The target is a DUF1801 domain-containing protein from Micrococcales, possibly a single domain of it: MSGTTGPGDHAADDAGSAASWRDRRREAAAAHAEALAARQRAEAARARALIEEFLDGVRAGGPAPVPLHVRSYDGRARYRTPLQGWYLRRDETVGIDTDGAFYVLTAPGSLAARFRGVQPTPQDPPLVIGAGGKDGESIDLADALRRVLTGEV

The starting binder is a nanobody (VHH) of 124 residues: EVQLVESGGGLVQPGGSLTLSCAASGFTFSRNTMAWYRQAPGKKRELVAGIGILGGTKYMDSVKGRFTISRDNAKNSVYLQMNSLRAEDTAVYYCATSSTENKGLSSLGELDLWGQGTLVTVSS

Predicted structure:
């Protein structure tokens, strides 16, 4: 429901009070949005710093990158991508390319994908990687990267 | 209430070895880059070695091949193994980290939390 009234609806002290309430609501919403945006920027900066250290490690003698594939949601098909990099989970549902871009490596099944491959779009890396399924198992990005770098995956 | 407590300093002859330890508490150790700095009398504090949250290391040129930094996340500890010590290594050695988690090795010049230091004297 949109109860927004324009500034021209002023009539009496009640109209002035309504305008004062809208101003306070807009200020509170703007402050909340800015706080959320600042938190998101800080978390993204932390995730990118982890990935940069990971890239330094693999370039200094860590595991070589491999071709990344996208799996269908039911797990029955794998699709080519142009990406090289590292899987961050054993089920191969997320990965990092050689430039440090983060990808979700699952997609709906598709005949076109089977023949032409897929071009995944990079996503902002999270500090915590959720389970790809219903069980809710999560892993910190730092732990996933460390396991790949040391070969413990 | 972050605490960094160095130990292992002492008097040693040139060519000798020492192991410094830093016990950490009050923060999530595994998410923090750790470093050793040193300061000789009349000189600026300088980075000796750093170790990142993923285990990457960085060393000042004069200690490469002689010093090894390591960490044990289960013990919340960072170590500096110092071999082939020289008189120039005489200094107070400080353990350092950042008040902000998840900073990589590029942040070693920005660490803002320090221990009280442990004295290493290399003297013939």
């Amino acid at each position: 429901m949109s109860g927004t009234t324009g500034p021209g609806d002023h009539a009496a002290d009640d109209a002035g009070s309504a305008a004062s309430w809208r101003d306070r609501r807009r200020e509170a919403a703007a402050a909340h949005a800015e706080a959320l945006a600042a938190r998101q920027r800080a978390e993204a900066a932390r995730a990118r710093a982890l990935i940069e250290e990971f890239l330094d490690g693999v370039r200094a003698g860590g595991p070589a990158p491999v071709p990344l594939h996208v799996r269908s949601y039911d797990g029955r098909a794998r699709y080519r991508t142009p990406l090289q990099g590292w899987y961050l989970r054993r089920d191969e549902t997320v990965g990092i390319d050689t430039d440090g871009a983060f990808y979700v490596l699952t997609a709906p099944g598709s005949l076109a994908a089977r023949f032409r491959g897929v071009q995944p779009t990079p996503q902002d890396p999270p500090l915590v990687i959720g389970a790809g399924g219903k069980d809710g198992e999560s892993i910190d990005l730092a732990d996933a990267l460390r396991r790949v770098l040391t070969g413990e995956v | 209430e972050v605490q960094l407590v160095e130990s292992g300093g002492g008097l040693v002859q040139p060519g000798g070895s020492l192991t410094l330890s830093c016990a950490a508490s009050g923060f999530t150790f595994s998410r923090n880059t750790m470093a050793w700095y040193r300061q000789a009398p009349g000189k600026k504090r300088e980075l000796v070695a750093g170790i990142g949250i993923l285990g990457g290391t960085k060393y000042m040129d004069s200690v490469k091949g002689r010093f090894t930094i390591s960490r044990d996340n289960a013990k919340n500890s960072v170590y500096l193994q110092m071999n082939s010590l020289r008189a120039e290594d005489t200094a107070v050695y400080y353990c350092a980290t950042s008040s902000t988690e998840n900073k990589g090795l590029s942040s070693l010049g920005e660490l803002d939390l320090w221990g009280q230091g442990t004295l290493v004297t290399v003297s013939s």

The site is a helical surface where the target's nonpolar L50, F54, A142 and L145 lie among charged residues such as R46, E53 and R146. The nanobody meets it mainly through CDR2, with help from CDR1 and CDR3. Numbering runs sequentially along each chain and follows no antibody scheme. All structures and outcomes here come from computation, and none from experiment.

What happens if the binder takes G52N and L54V in CDR2? G52 only grazes the target's E53, while L54 rests against target E53, F54, A142, L145 and R146 and makes a backbone hydrogen bond to E53. The mutant ranks lower, so the starting sequence remains the working design. Its placement is uncertain, but valine may reach less far across the nonpolar patch, or asparagine may crowd the loop.

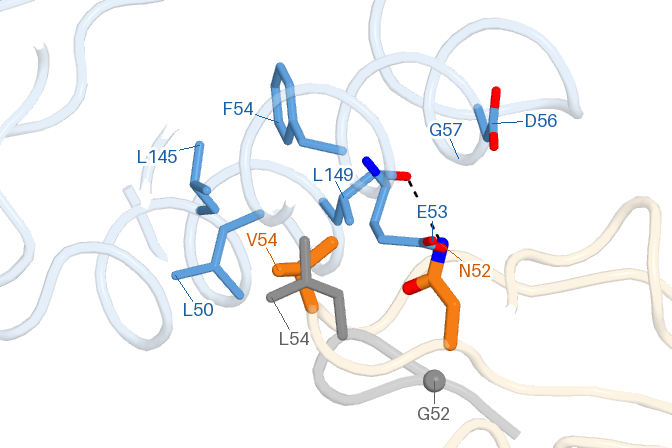
Binder L54V and G52N, with old side chains gray and new ones orange, near target L50, E53, F54, D56, G57, L145 and L149 in blue. Here and below, any dashes link polar atoms that lie close in one sampled model; the text follows the consensus of the predictions, so the two can differ.

How about two histidines, G52H in CDR2 and L105H in CDR3? Both original residues make only glancing contact with the target's E53. Predicted affinity falls. No dependable model of the complex emerges, so the cause is open, but a residue with little contact is evidently not always free to change.

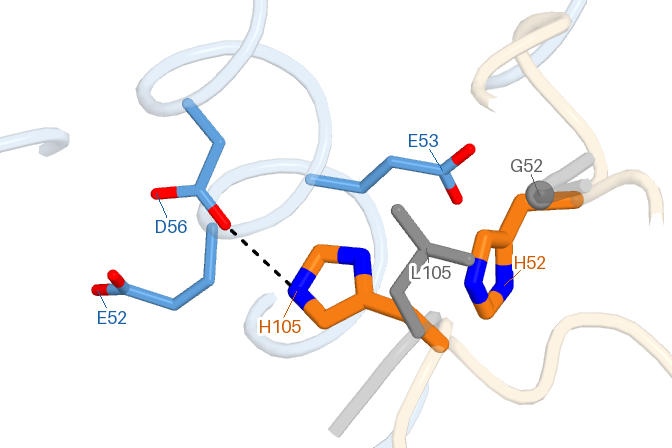
Binder L105H and G52H beside target E52, E53 and D56.

Do N32R in CDR1 and E110D in CDR3 make a difference? Neither original residue holds a lasting contact with the target. The ranking is essentially unchanged, and the mutations are not kept. The mutant cannot be placed reliably, though the result fits two positions outside the interface.

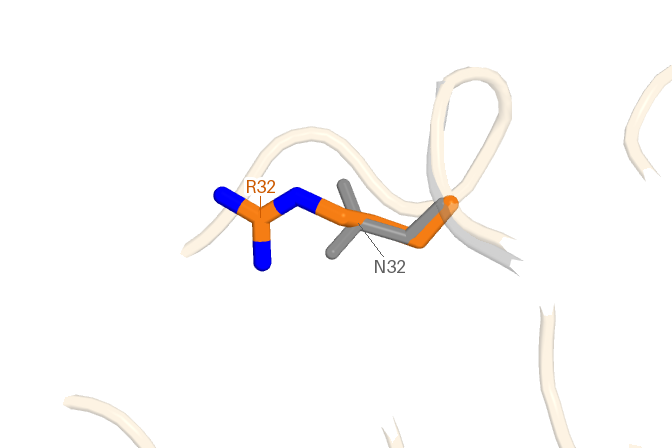
Binder N32R, laid onto the working design's pose, with no target residue near enough to draw.

What follows from S30G in CDR1 with I53L in CDR2? S30 brushes the target's R146, and I53 lies against target L50 while making backbone hydrogen bonds to E53 and R146. This mutant is predicted to bind about as well as the working design, which stays. Its geometry is unsettled, but leucine plausibly offers similar nonpolar bulk.

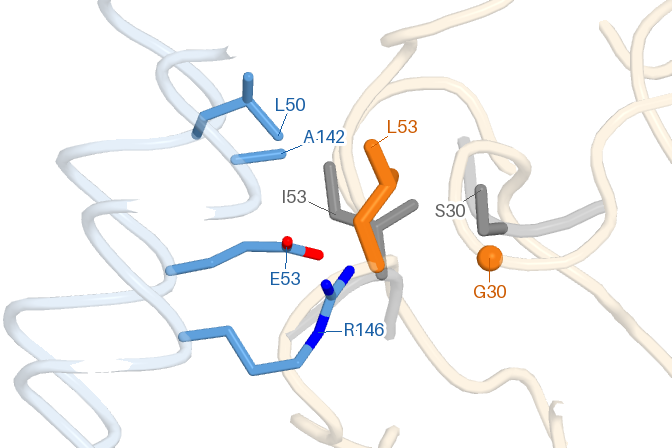
Binder I53L and S30G with target L50, E53, A142 and R146.

How does CDR3 respond to G104M and L105I? G104 skims the target's A49 and E53, and L105 just reaches that same E53. There is no clear predicted gain or loss, and neither mutation is carried forward. The methionine settles against target A49 and E52, while the isoleucine keeps no regular contact. An added contact need not improve a design.

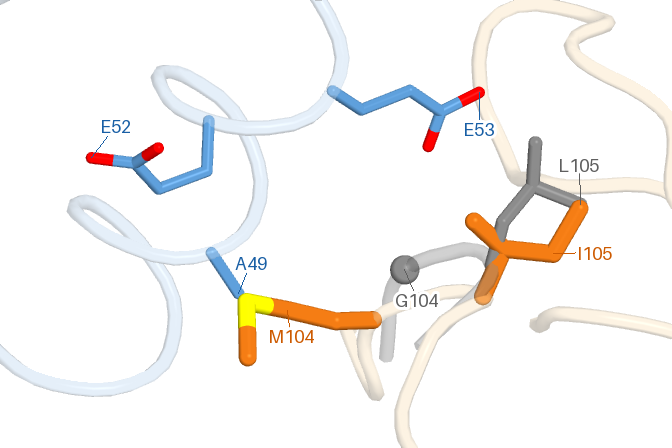
Binder G104M and L105I near target A49, E52 and E53.

What do two tyrosines do, R31Y in CDR1 and L54Y in CDR2? R31 forms a salt bridge with the target's D140, and L54 covers the patch around target F54 and L145. The result is a predicted loss. Without a trustworthy structure we can only infer why: tyrosine cannot supply arginine's charge, and its ring may fit poorly where leucine sat.

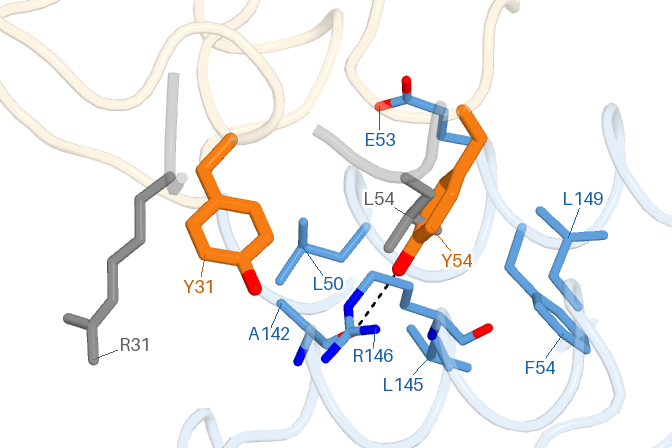
Binder L54Y and R31Y with target L50, E53, F54, A142, L145, R146 and L149.

Where do G52R and L54F leave the binder? They replace the glycine at the edge of target E53 and the leucine on the nonpolar patch. The mutant is predicted to bind worse. Arginine could in principle pair with that glutamate, but no reliable arrangement shows it doing so, and both new side chains may demand too much room.

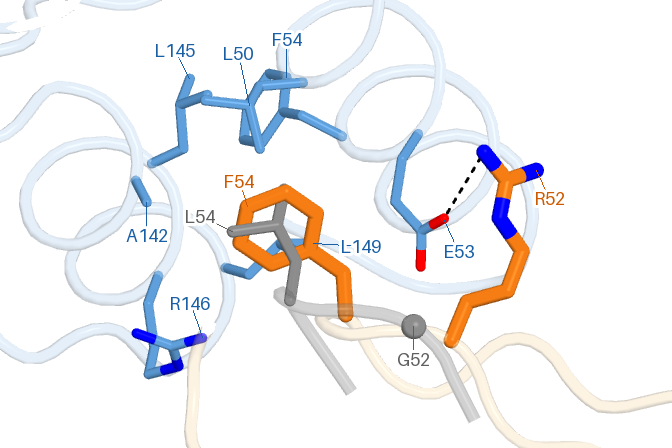
Binder L54F and G52R among target L50, E53, F54, A142, L145, R146 and L149.

What if CDR2 acquires an acid through I53D while CDR3 gives one up through E101Y? I53 leans on the target's L50, and E101 lightly touches target R46. This pair ranks lower. The new contacts are uncertain, but aspartate is a poor chemical partner for leucine and could be repelled by the target's nearby E53.

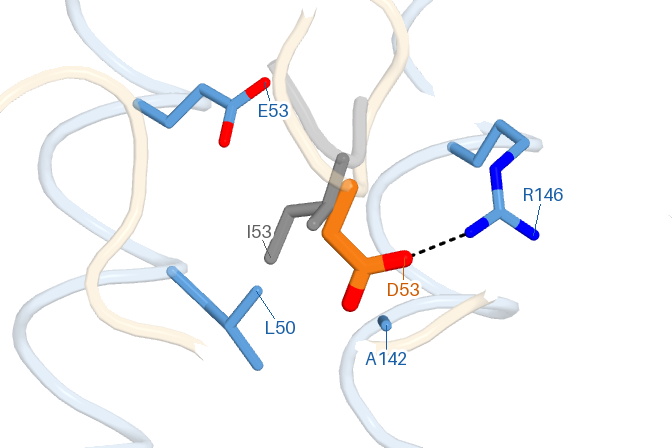
Binder I53D with target L50, E53, A142 and R146.

And G52K together with L54F? Again the binder's glycine starts with a faint contact to target E53, and its leucine sits against target F54 and its neighbors. Predicted affinity falls, and the binding geometry is unresolved. Lysine and arginine fare alike here, though the shared phenylalanine could account for both results.

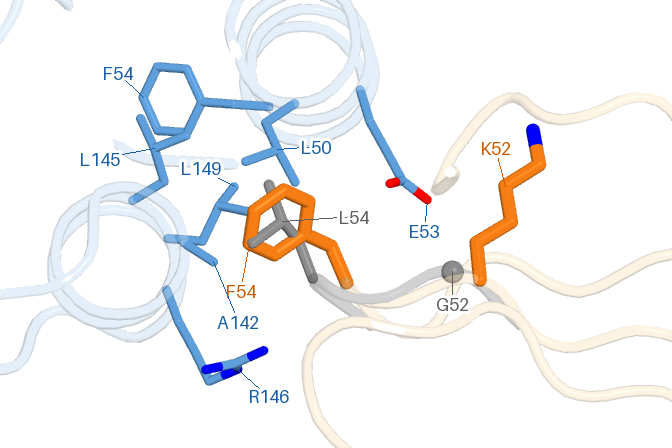
Binder L54F and G52K near target L50, E53, F54, A142, L145, R146 and L149.

What comes of giving two adjacent CDR2 glycines side chains, with G55D and G56V? Each has only a marginal contact with the target's E53. The mutant ranks far higher and becomes the working design. Both new residues make backbone hydrogen bonds to target E53, and V56 nestles against target E53, D56 and G57. The binder's L105 now presses on E53 too. Valine probably fills space along the helix, where the target's glycine leaves room, and the loop may be stiffer, but this mutant does not separate the two mutations.

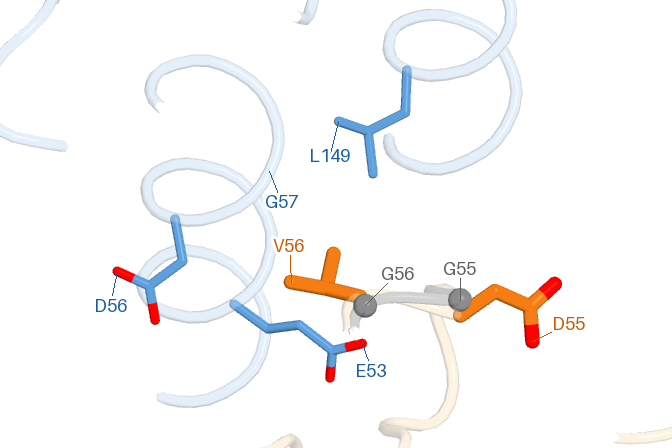
Binder G56V and G55D beside target E53, D56, G57 and L149.

How do the polar replacements L54R and V56N fare? At this point L54 contacts target E53, F54, A142, L145 and L149, and V56 lies on target E53, D56 and G57. They bring a predicted loss. The nanobody is modelled in a different pose, with neither new residue holding on to the target. This suggests that the nonpolar pair helps seat CDR2.

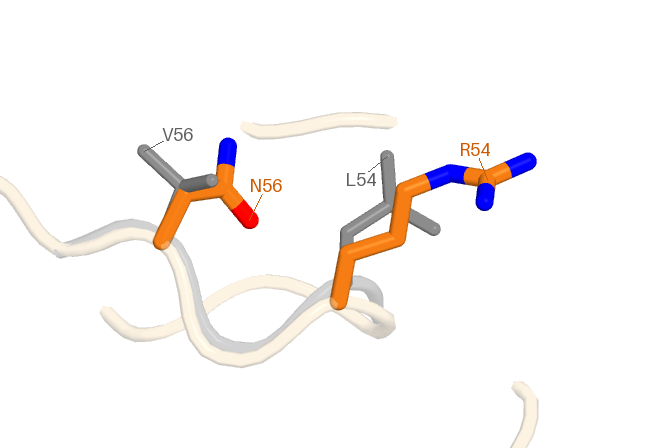
Binder L54R and V56N, with the old binder laid onto the new pose and no target residue close enough to draw.

What is the effect of G52H with I53R? G52 grazes the target's E53, while I53 meets target L50 and has backbone hydrogen bonds to E53 and R146. Predicted affinity falls steeply. The complex cannot be modelled with confidence; histidine may crowd the loop, and arginine would bring a positive charge close to the target's L50 and R146.

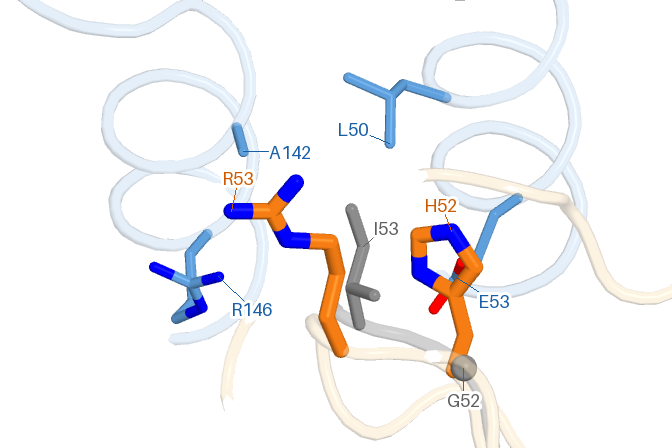
Binder I53R and G52H, laid onto the working design's pose, with target L50, E53, A142 and R146.

Does it matter if CDR3 loses one methyl group and gains another, through T100S and S106T? T100 has no persistent target contact, and S106 skims target A49 and E52. The mutant ranks higher, and both mutations join the working design. S100 still stays off the target and T106 touches the same pair just as lightly, so the contacts do not explain the gain.

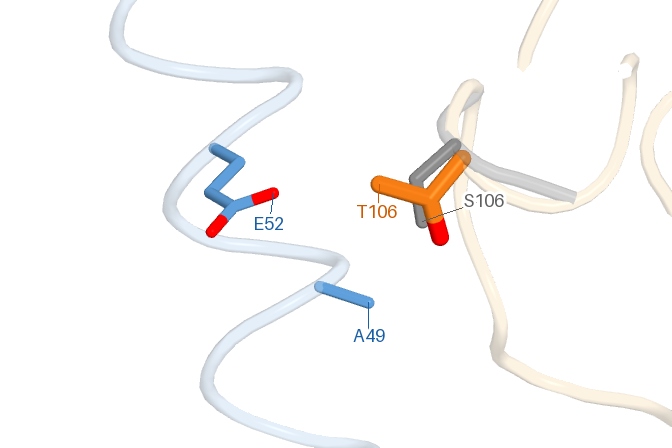
Binder S106T next to target A49 and E52.

What about D55G, which restores a CDR2 glycine, along with S98G in CDR3? D55 by now only brushes the target's E53, and S98 has no stable contact. Predicted affinity rises, and this becomes the working design. G55 makes a backbone hydrogen bond to target E53. In CDR3, E101 now lies against target R46 and forms a salt bridge with it, while N102 meets target A45. The glycines may let the loops settle more closely. Since the aspartate proves dispensable, valine is the likelier source of the earlier large gain.

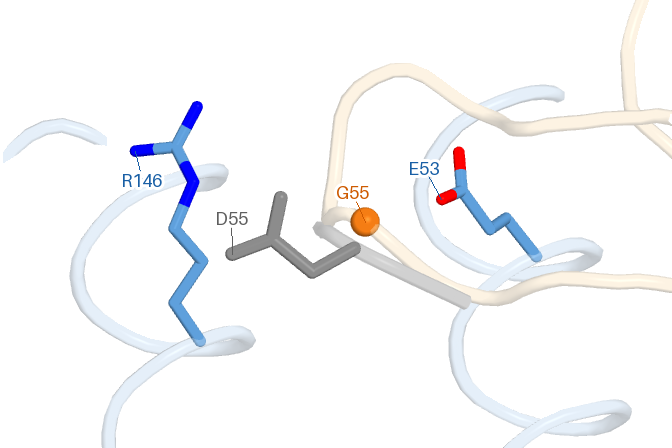
Binder D55G with target E53 and R146.

How does this working design take L54F and E101A? L54 sits among target L50, E53, F54, A142, L145 and L149, and E101 holds the salt bridge to target R46. The mutant is predicted to bind far worse. Phenylalanine keeps leucine's partners and adds target R146, but alanine hardly reaches R46 and the pose shifts. Binder S30 gains a backbone hydrogen bond to target R146, and binder R31 leaves the like charge of R46 to pair with target D140 and D143. Meanwhile binder V56 loses target G57, and binder N102 loses A45. The CDR1 gains apparently cannot offset the shift and the lost bridge.

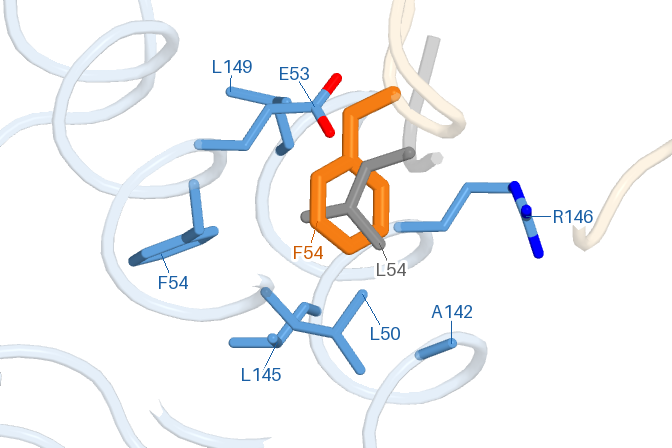
Binder L54F among target L50, E53, F54, A142, L145, R146 and L149.

And if L54F comes with G52Y, leaving the binder's E101 in place? The leucine occupies the same patch, and the glycine just touches target E53. The predicted loss is large. Tyrosine rests on target E53, phenylalanine again adds target R146, and the pose shifts with the same CDR1 gains. Binder I53 loses its hydrogen bond to target R146, and binder V56 comes off G57. Two similar shifts suggest that the shared ring displaces the nanobody, though it is never tested alone.

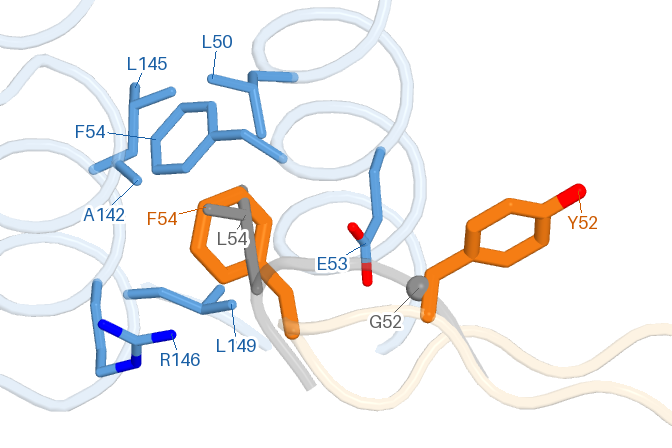
Binder L54F and G52Y with target L50, E53, F54, A142, L145, R146 and L149.

What happens when the side chains stay aliphatic, as in L54I and V56L? L54 spans the patch from target L50 to L149, and V56 covers target E53, D56 and G57. The mutant ranks far lower. Isoleucine gains contact and a backbone hydrogen bond with target R146 but loses L50, the new leucine loses target D56, and binder N102 parts from target A45. Shape seems to matter at one or both positions, beyond simply being nonpolar.

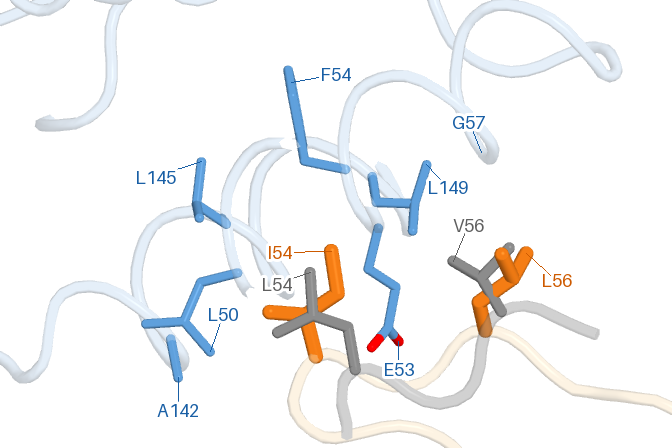
Binder L54I and V56L near target L50, E53, F54, G57, A142, L145 and L149.

Where does I53L paired with E101P come out? I53 touches target L50 and makes backbone hydrogen bonds to E53 and R146, while E101 pairs with target R46. Predicted affinity falls. Leucine keeps the target's L50 and E53 but drops the bond to R146, proline makes no lasting contact, and binder N102 loses target A45. Because I53L was tolerated in an earlier pairing, suspicion rests more on proline, which removes the charge and constrains the backbone.

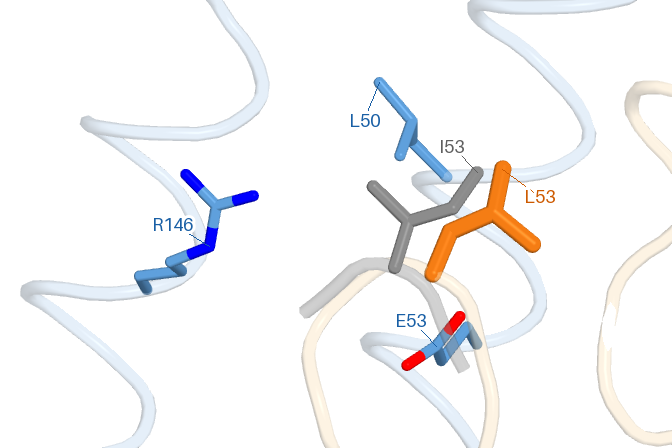
Binder I53L beside target L50, E53 and R146.

The best design overall carries G56V, S98G, T100S and S106T, ranks far higher than the start, and has a confidently predicted interface: EVQLVESGGGLVQPGGSLTLSCAASGFTFSRNTMAWYRQAPGKKRELVAGIGILGVTKYMDSVKGRFTISRDNAKNSVYLQMNSLRAEDTAVYYCATGSSENKGLTSLGELDLWGQGTLVTVSS

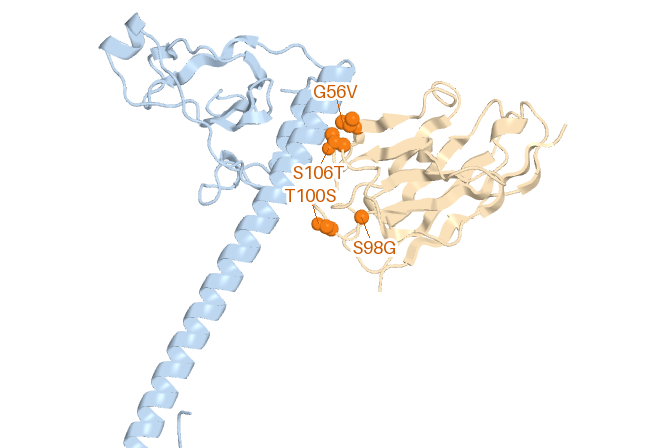
The whole final complex, with the target pale blue, the binder pale orange and the side chains that differ from the start as orange spheres.

The predictions favor a binder whose CDR2 carries the center of the interface with closely fitting aliphatic side chains. That means isoleucine at binder position 53 against the target's L50, leucine at 54 on the patch around target F54, A142, L145 and L149, and valine at 56 over target D56 and G57. Binder residues 53 through 56 all make backbone hydrogen bonds to the target's E53, and glycine at binder positions 52 and 55 appears to suit that arrangement.

Around this center, the predictions favor complementary charges and polar groups: binder E101 pairs with target R46, binder K58 pairs with target D56, and in the final model binder T106 hydrogen bonds to target E52. The binder's N102 and L105 add contact with target A45 and E53, respectively, and small residues at binder positions 98 and 100 may help indirectly. Binder R31 remains near the like charge of target R46, a possible weak point.

The predictions disfavor adding a side chain at binder position 52, placing a charge at 53, replacing the leucine at 54 or the valine at 56, and removing the acid at 101. Each warning comes from paired mutations, so the individual blame is inferred. Extra contacts at the rim bring no predicted benefit here when they come with a disturbed CDR2 fit.